# Reading substitutions in a minibinder for a DUF7674 protein

The target is a DUF7674 domain-containing protein from Bacillales.

Target sequence: MDYNNVVQKMLKVIPEVTPLYEKELEWWDEILPHIVFGDVVNPYIIRLLREGNDEQIAKNVFNFLEEMAICSDEKVHEILAVTVLEQLGDDPTILEEARRYMGNETKKISDEVEKGWGR

Starting binder sequence: MTEEEKEFLKRAQKALEEAKSPKVKRMILQILRMMKEVIKSGSENDIEQLVNLALMLIEIVEEEQ

Modelled complex:
Amino acid sequence: MDYNNVVQKMLKVIPEVTPLYEKELEWWDEILPHIVFGDVVNPYIIRLLREGNDEQIAKNVFNFLEEMAICSDEKVHEILAVTVLEQLGDDPTILEEARRYMGNETKKISDEVEKGWGR
Amino acid sequence: MTEEEKEFLKRAQKALEEAKSPKVKRMILQILRMMKEVIKSGSENDIEQLVNLALMLIEIVEEEQ
Repeated sequence: MDYNNVVQKMLKVIPEVTPLYEKELEWWDEILPHIVFGDVVNPYIIRLLREGNDEQIAKNVFNFLEEMAICSDEKVHEILAVTVLEQLGDDPTILEEARRYMGNETKKISDEVEKGWGR
Repeated sequence: MTEEEKEFLKRAQKALEEAKSPKVKRMILQILRMMKEVIKSGSENDIEQLVNLALMLIEIVEEEQ
């Protein structure tokens, strides 16, 4: 996994967001991964956590986030911290639910993000 | 979306890519999201609002320098 393939790999984990991803591409000639995760992936994750209907999909998503956390690409780490985990922390109830699925390295980054915002 | 509106988004995305600090990247992401909302609204003065957002973006980028 690296910065160049992280979006395509995530779309394989949650292929049901592909129509929204394709609609998002209409805004951009070239889209940055931060935008895909922020505007396509994150709304889907937040809905999964809020509804609680698809535990296996949530497990699969958070296993992928753990792969992002352990990979060697610092740009992938930035997407996870700056865009994904930062936004999950906006709602304490959503973050509490998310932490039930987080792997160890994802949790460490989440703790750092939350400390950085004083929340 | 007009070509002029697209140019605002393109420049903001380039600034996001070039930013070095996480806090600056987050601020740019917020400005990008606001630009998209302005364009989606179909407001008659969307170019004026986009210019104001672009000025905020420039200030943020210049302070990182």

Every structure and binding effect described here is inferred by computation rather than observed.

## Step 1: E17F

Is E17F bad news for predicted binding?

Yes, modelled binding suffers, and the starting design remains the baseline. In the binder's first helix, E17 rests against target L32. Phenylalanine keeps that contact and also reaches target Y3 and K75. Elsewhere, however, binder K6 loses its salt bridge to target D29, and binder L32 leaves target I35. The ring may gain its new neighbors by unsettling the fit nearby.

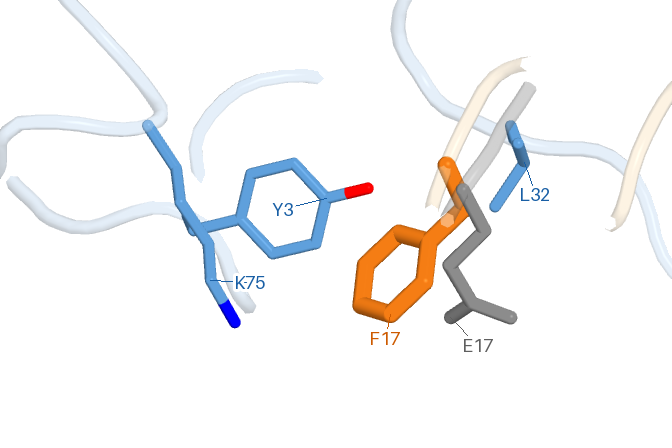
E17F with target Y3, L32 and K75, showing the old side chain in gray, the new one in orange and target residues in blue. The close-ups each come from a single predicted structure, whose polar contacts are dashed; the text goes by what most predictions agree on, which may be fewer bonds.

## Step 2: Q13Y+K36Y

Does Q13Y+K36Y reduce the binder's predicted affinity?

Yes, it does, so the pair is dropped. Binder Q13, in the first helix, touches target W28, I31 and L32 and hydrogen-bonds to the backbone of E30 and L32. Tyrosine keeps only the side-on contact with L32. In the second helix, binder K36 forms salt bridges with target E24 and D39 and lies against W27, whereas tyrosine meets only W28. Both substitutions remove polar anchors, and either could be responsible.

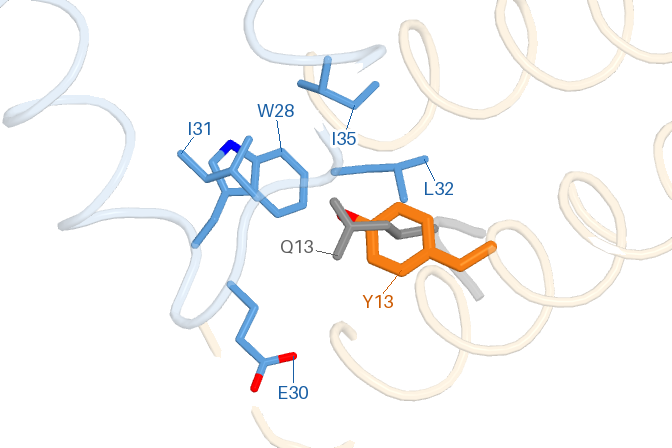
Q13Y with target W28, E30, I31, L32 and I35.

## Step 3: L32F

Is the L32F variant predicted to bind less or more avidly than the baseline?

Less avidly, and it is set aside. Binder position 32, in the second helix, touches target W28 and I35 as either leucine or phenylalanine. Binder L29 gains a contact with target T83, but binder Q13 loses target I31, and the salt bridges from binder K6 and R33 to target D29 and D39 disappear. The ring is probably too bulky for this hydrophobic spot.

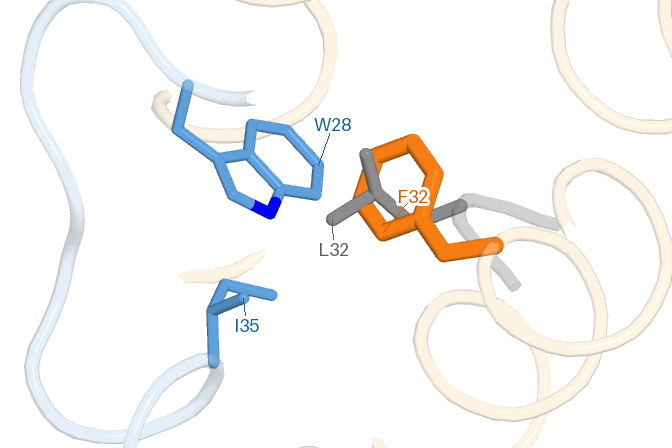
L32F with target W28 and I35.

## Step 4: K20S+L32T

Does K20S+L32T spell trouble for predicted binding?

No, the news is roughly neutral, and the baseline stands. Binder K20, in the loop between the first two helices, only grazes target E78, and serine has no lasting partner. Threonine at binder position 32 keeps target W28 but no longer reaches I35. A smaller side chain seems tolerable there, although the two substitutions could mask each other's effects.

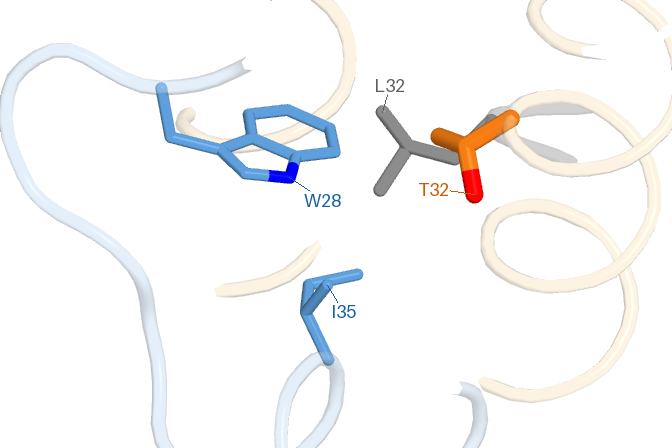
L32T with target W28 and I35.

## Step 5: L32I

Does L32I lower the computed affinity for the target?

No, it raises it, and L32I enters the baseline. Isoleucine touches target W28 and I35 just as leucine does, so the contacts alone do not explain the gain. Its branch close to the backbone may fit the space better. The salt bridge from binder K6 to target D29 is lost here too, which suggests it is dispensable.

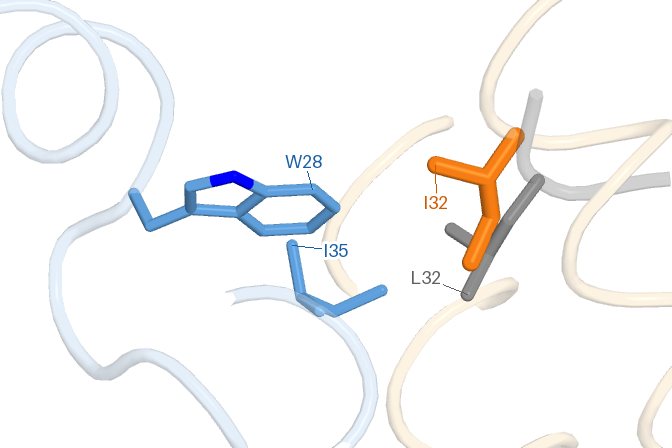
L32I with target W28 and I35.

## Step 6: K36W

Should we expect the K36W variant to bind less or more avidly than the baseline?

Far less avidly, so lysine stays. Tryptophan lies against target E24, W27 and D39 and even hydrogen-bonds to D39, but it cannot make lysine's salt bridges to the two acids. Binder L9, P22 and I32 also lose contact with target W27, V82 and W28, respectively. Lost charge and added bulk probably both matter.

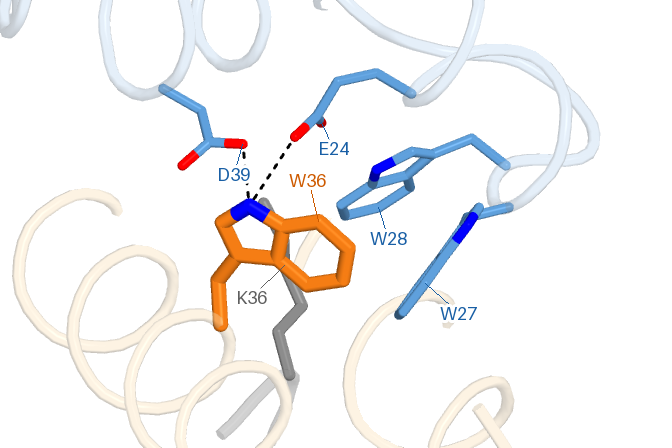
K36W with target E24, W27, W28 and D39.

## Step 7: L9P+R33V

Is L9P+R33V bad news for binding in the model?

Yes, very bad: no reliable bound arrangement emerges, and the pair is discarded. In the baseline, binder L9 sits against target W27 and W28. Binder R33 forms a salt bridge with target D39 and hydrogen-bonds to Q87 and the backbone of G38. Proline tends to break a helix, and valine can make none of arginine's polar links. Either could be enough to upset the complex.

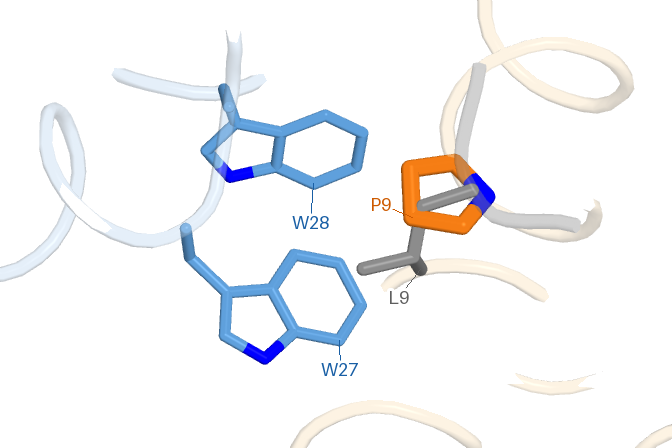
L9P with target W27 and W28.

## Step 8: I39K

Is I39K expected to weaken the binder's hold on the target?

Yes, greatly, and it is not kept. Binder I39, in the second helix, leans on target W27. Lysine still touches that ring, but neighboring binder K40 loses it, and binder P22 comes away from target V82. A charged side chain is probably a poor replacement for a hydrophobic one here, especially so close to binder K36 and K40.

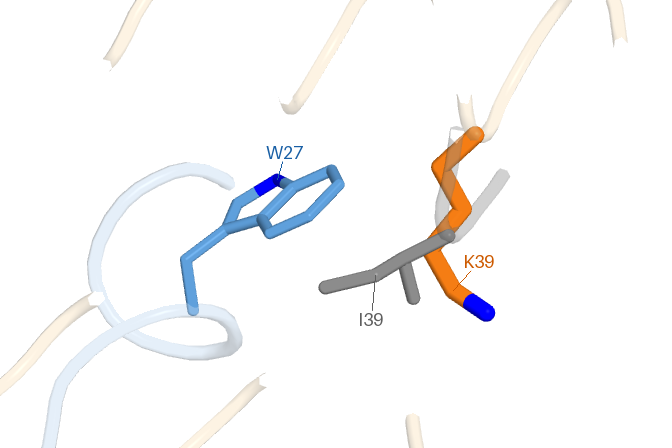
I39K with target W27.

## Step 9: K36R

Does the K36R variant bind less or more avidly than the baseline in the prediction?

Much less avidly, so the baseline is unchanged. Arginine preserves the salt bridges to target E24 and D39 and the contact with W27, and binder K6 even regains target D29. These contacts do not account for the drop. Positive charge alone seems insufficient, perhaps because lysine's compact tip fits better than arginine's broad, flat one.

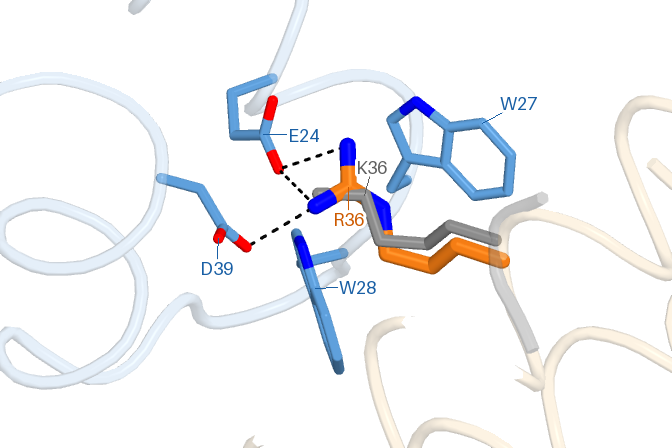
K36R with target E24, W27, W28 and D39.

## Step 10: K36L

Does K36L bode ill for predicted binding?

Yes, modelled binding suffers badly, and lysine is retained. Leucine touches target W27 and W28 but leaves E24 and D39 without their salt bridges to this position. Binder L9, P22 and R26 also lose their links to target W27, V82 and D90, respectively. Hydrophobic contact with the tryptophans apparently cannot replace what lysine supplies.

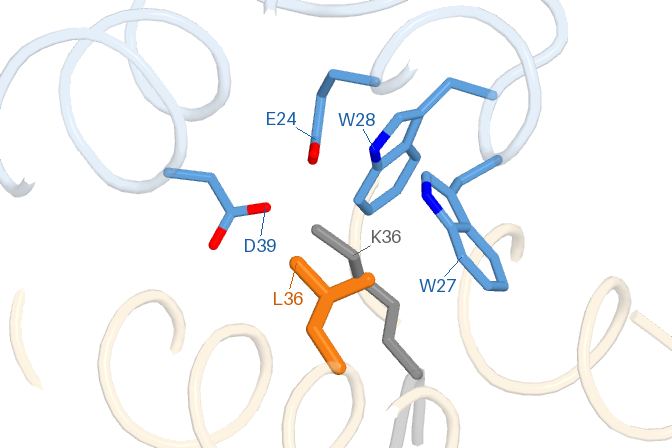
K36L with target E24, W27, W28 and D39.

## Step 11: Q13L

Does Q13L reduce the modelled affinity?

Yes, it reduces it, and glutamine stays. Leucine touches target W28, L32 and I35, but it gives up I31 and cannot hydrogen-bond to the backbone of E30 and L32. Despite the hydrophobic surroundings, this target loop offers polar backbone groups that seem to need a partner. The same bonds are missing with tyrosine in step 2.

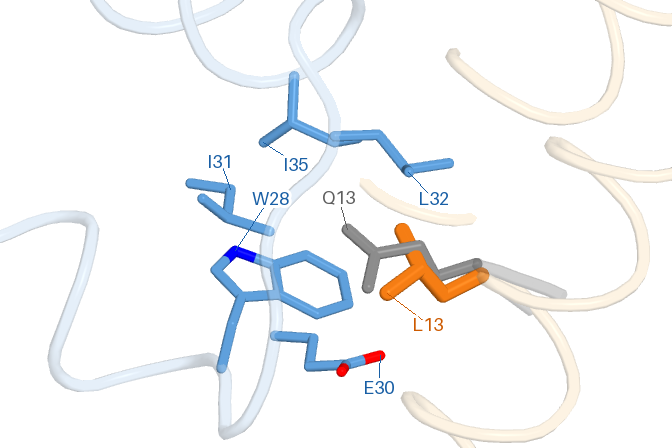
Q13L with target W28, E30, I31, L32 and I35.

## Step 12: L9R

Compared with the baseline, is the L9R variant expected to bind less or more avidly?

Far less avidly, and it goes no further. Arginine keeps leucine's contacts with target W27 and W28 and adds a hydrogen bond to the W27 backbone. However, binder R33 loses its bonds to target G38 and D39, and binder E17 leaves target L32. Accommodating a long, charged side chain here may shift the binder away from other anchors.

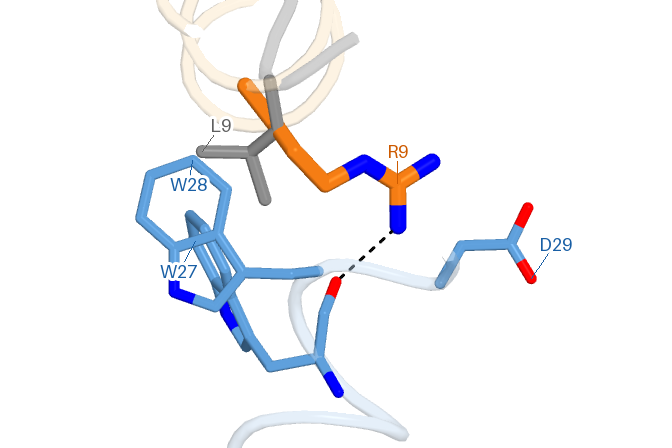
L9R with target W27, W28 and D29.

## Step 13: K23V+K36S

Is K23V+K36S unwelcome news for computed binding?

Yes, predicted binding falls sharply, and neither substitution is kept. Binder K23, early in the second helix, rests on target W117, which valine only brushes. Serine at position 36 touches target W27 and W28 but loses both salt bridges. Binder K40 pairs with target E24 instead, without rescuing the design. The other results at position 36 make K36S a likely cause, though K23V may contribute.

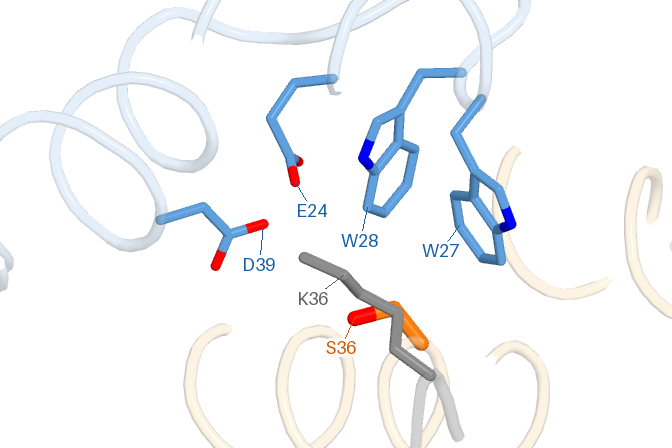
K36S with target E24, W27, W28 and D39.

## Step 14: R26V

Does R26V cost the binder predicted affinity?

No, it adds to it, and R26V joins L32I in the baseline. Before the substitution, binder R26 in the second helix touches target E86 and W117 and forms a salt bridge with D90, but it also sits near the positive charge of target R119. Valine keeps the contacts with E86 and W117 and carries no charge. Relief from repulsion plausibly outweighs the lost salt bridge.

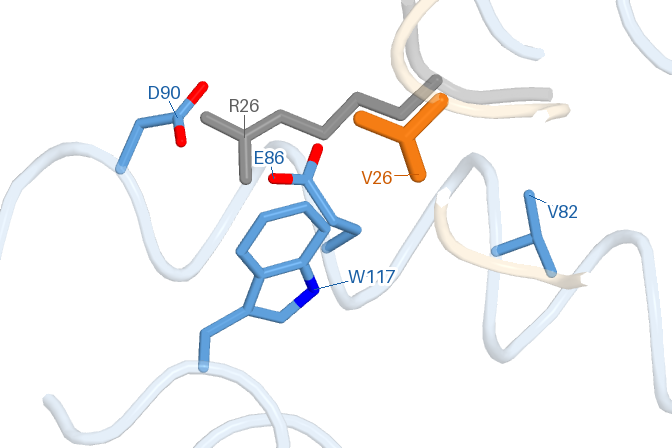
R26V with target V82, E86, D90 and W117.

## Step 15: K23E

Is the K23E variant modelled as binding less or more avidly than the baseline?

About equally avidly, so the baseline keeps K23. Glutamate still rests on target W117 but loses lysine's hydrogen bond to the backbone of target G116. Binder K6 regains its salt bridge to target D29. Since reversing the charge changes so little, position 23 probably contributes mainly through contact with the tryptophan.

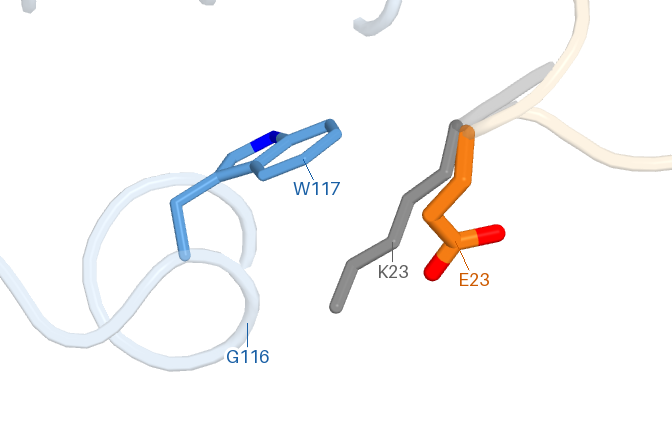
K23E with target G116 and W117.

## Step 16: K25I+L29Q

Is K25I+L29Q bad news for predicted binding?

No, it is good news: modelled binding rises, and both second-helix substitutions enter the baseline. Isoleucine at binder position 25 keeps lysine's contacts with target E78 and V82 while giving up the salt bridge to E78. At position 29, leucine merely touches target H34 and T83, whereas glutamine hydrogen-bonds to T83 and the H34 backbone. Binder K36 also gains contact with target W28. The new hydrogen bonds are an appealing explanation, but neither substitution is tested alone.

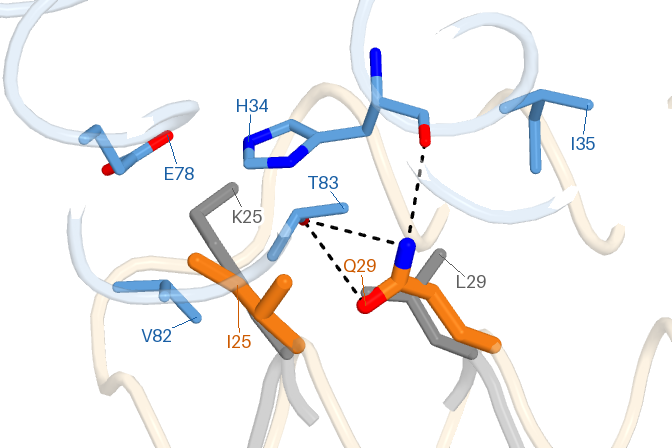
K25I+L29Q with target H34, I35, E78, V82 and T83.

## Step 17: L16F

Does L16F lower the expected affinity?

Yes, steeply, so leucine stays. In the first helix, binder L16 nestles against target L32 and I35. Phenylalanine keeps L32 but trades I35 for H34. Although binder R33 gains a hydrogen bond to target Q87, binder Q13 and Q29 lose theirs to the backbone of target L32 and H34, respectively. The larger ring probably pries these neighbors out of position.

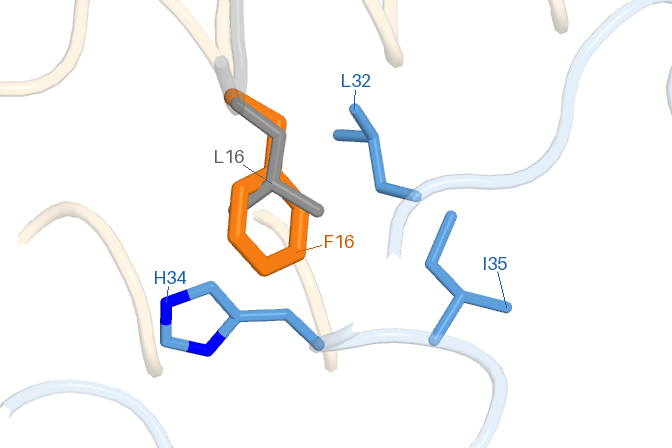
L16F with target L32, H34 and I35.

## Step 18: L16K

Would the L16K variant be predicted to bind less or more avidly than the baseline?

Much less avidly, and it is dropped. The model cannot place this variant on the target with confidence, so there are no new contacts to interpret. Lysine would put a charge where leucine meets the hydrophobic target residues L32 and I35, and burying it there is likely to be costly.

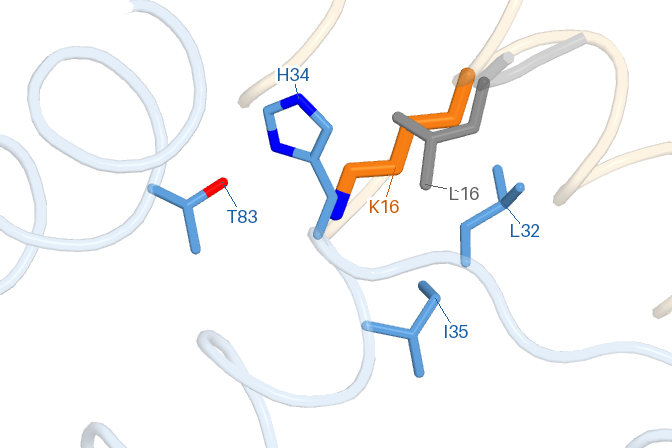
L16K with target L32, H34, I35 and T83.

## Step 19: L16H+Q29K

Does L16H+Q29K mean trouble for modelled binding?

Yes, predicted binding suffers severely, and the baseline stands. Histidine at binder position 16 touches target H34 instead of L32 and I35. Lysine at position 29 exchanges the hydrogen bonds to target H34 and T83 for a salt bridge with E86. Binder P22 and I25 also lose target V82 and E78, respectively. Position 16 is already known to be sensitive in these predictions, but the effects of the two substitutions cannot be separated.

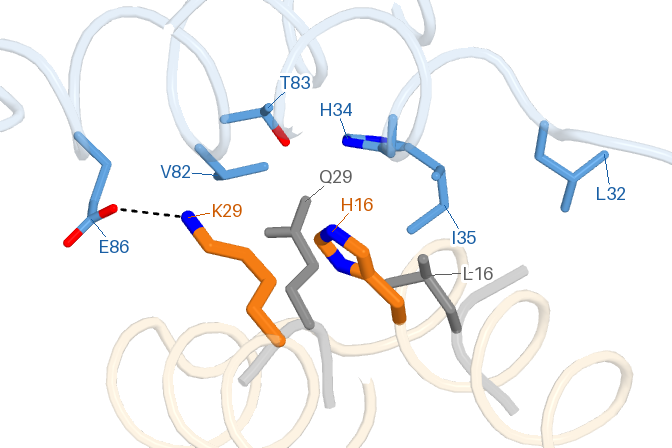
L16H+Q29K with target L32, H34, I35, V82, T83 and E86.

## The resulting design

The best design overall is the baseline from step 16, carrying K25I+R26V+L29Q+L32I. It is predicted to bind far better than the starting design, and its interface is modelled with confidence.

Final binder sequence: MTEEEKEFLKRAQKALEEAKSPKVIVMIQQIIRMMKEVIKSGSENDIEQLVNLALMLIEIVEEEQ

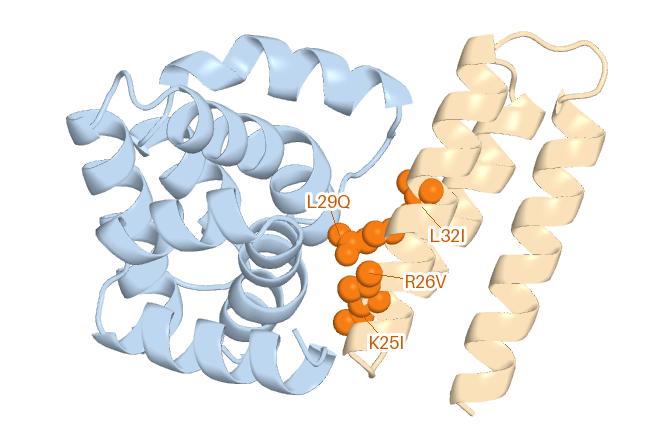
The whole final complex, with the target in pale blue, the binder in pale orange and side chains that differ from the start as orange spheres.

## What this target wants from a binder

The predictions favor aliphatic side chains against the target's W27, W28, L32 and I35. These come from leucine at binder positions 9 and 16 and isoleucine at 32 and 39. Charged replacements at 9, 16 or 39 fare very poorly, and phenylalanine is disfavored at 16, 17 and 32.

The favored polar anchors are specific. Binder position 36 calls for lysine to pair with target E24 and D39, and even arginine is a poor stand-in. Position 13 suits glutamine, which bonds to the backbone of target E30 and L32. The best design also has Q29 bonding to target H34 and T83, and R33 bonding to target G38 and D39, though neither is varied alone.

Toward target E78, V82, E86 and W117, the predictions favor valine at binder position 26, which avoids a positive charge near target R119, and isoleucine at 25 in combination with Q29. Position 23 accepts either lysine or glutamate. Across the interface, avoid chasing an extra contact or salt bridge at the expense of these anchors and the close hydrophobic fit around them.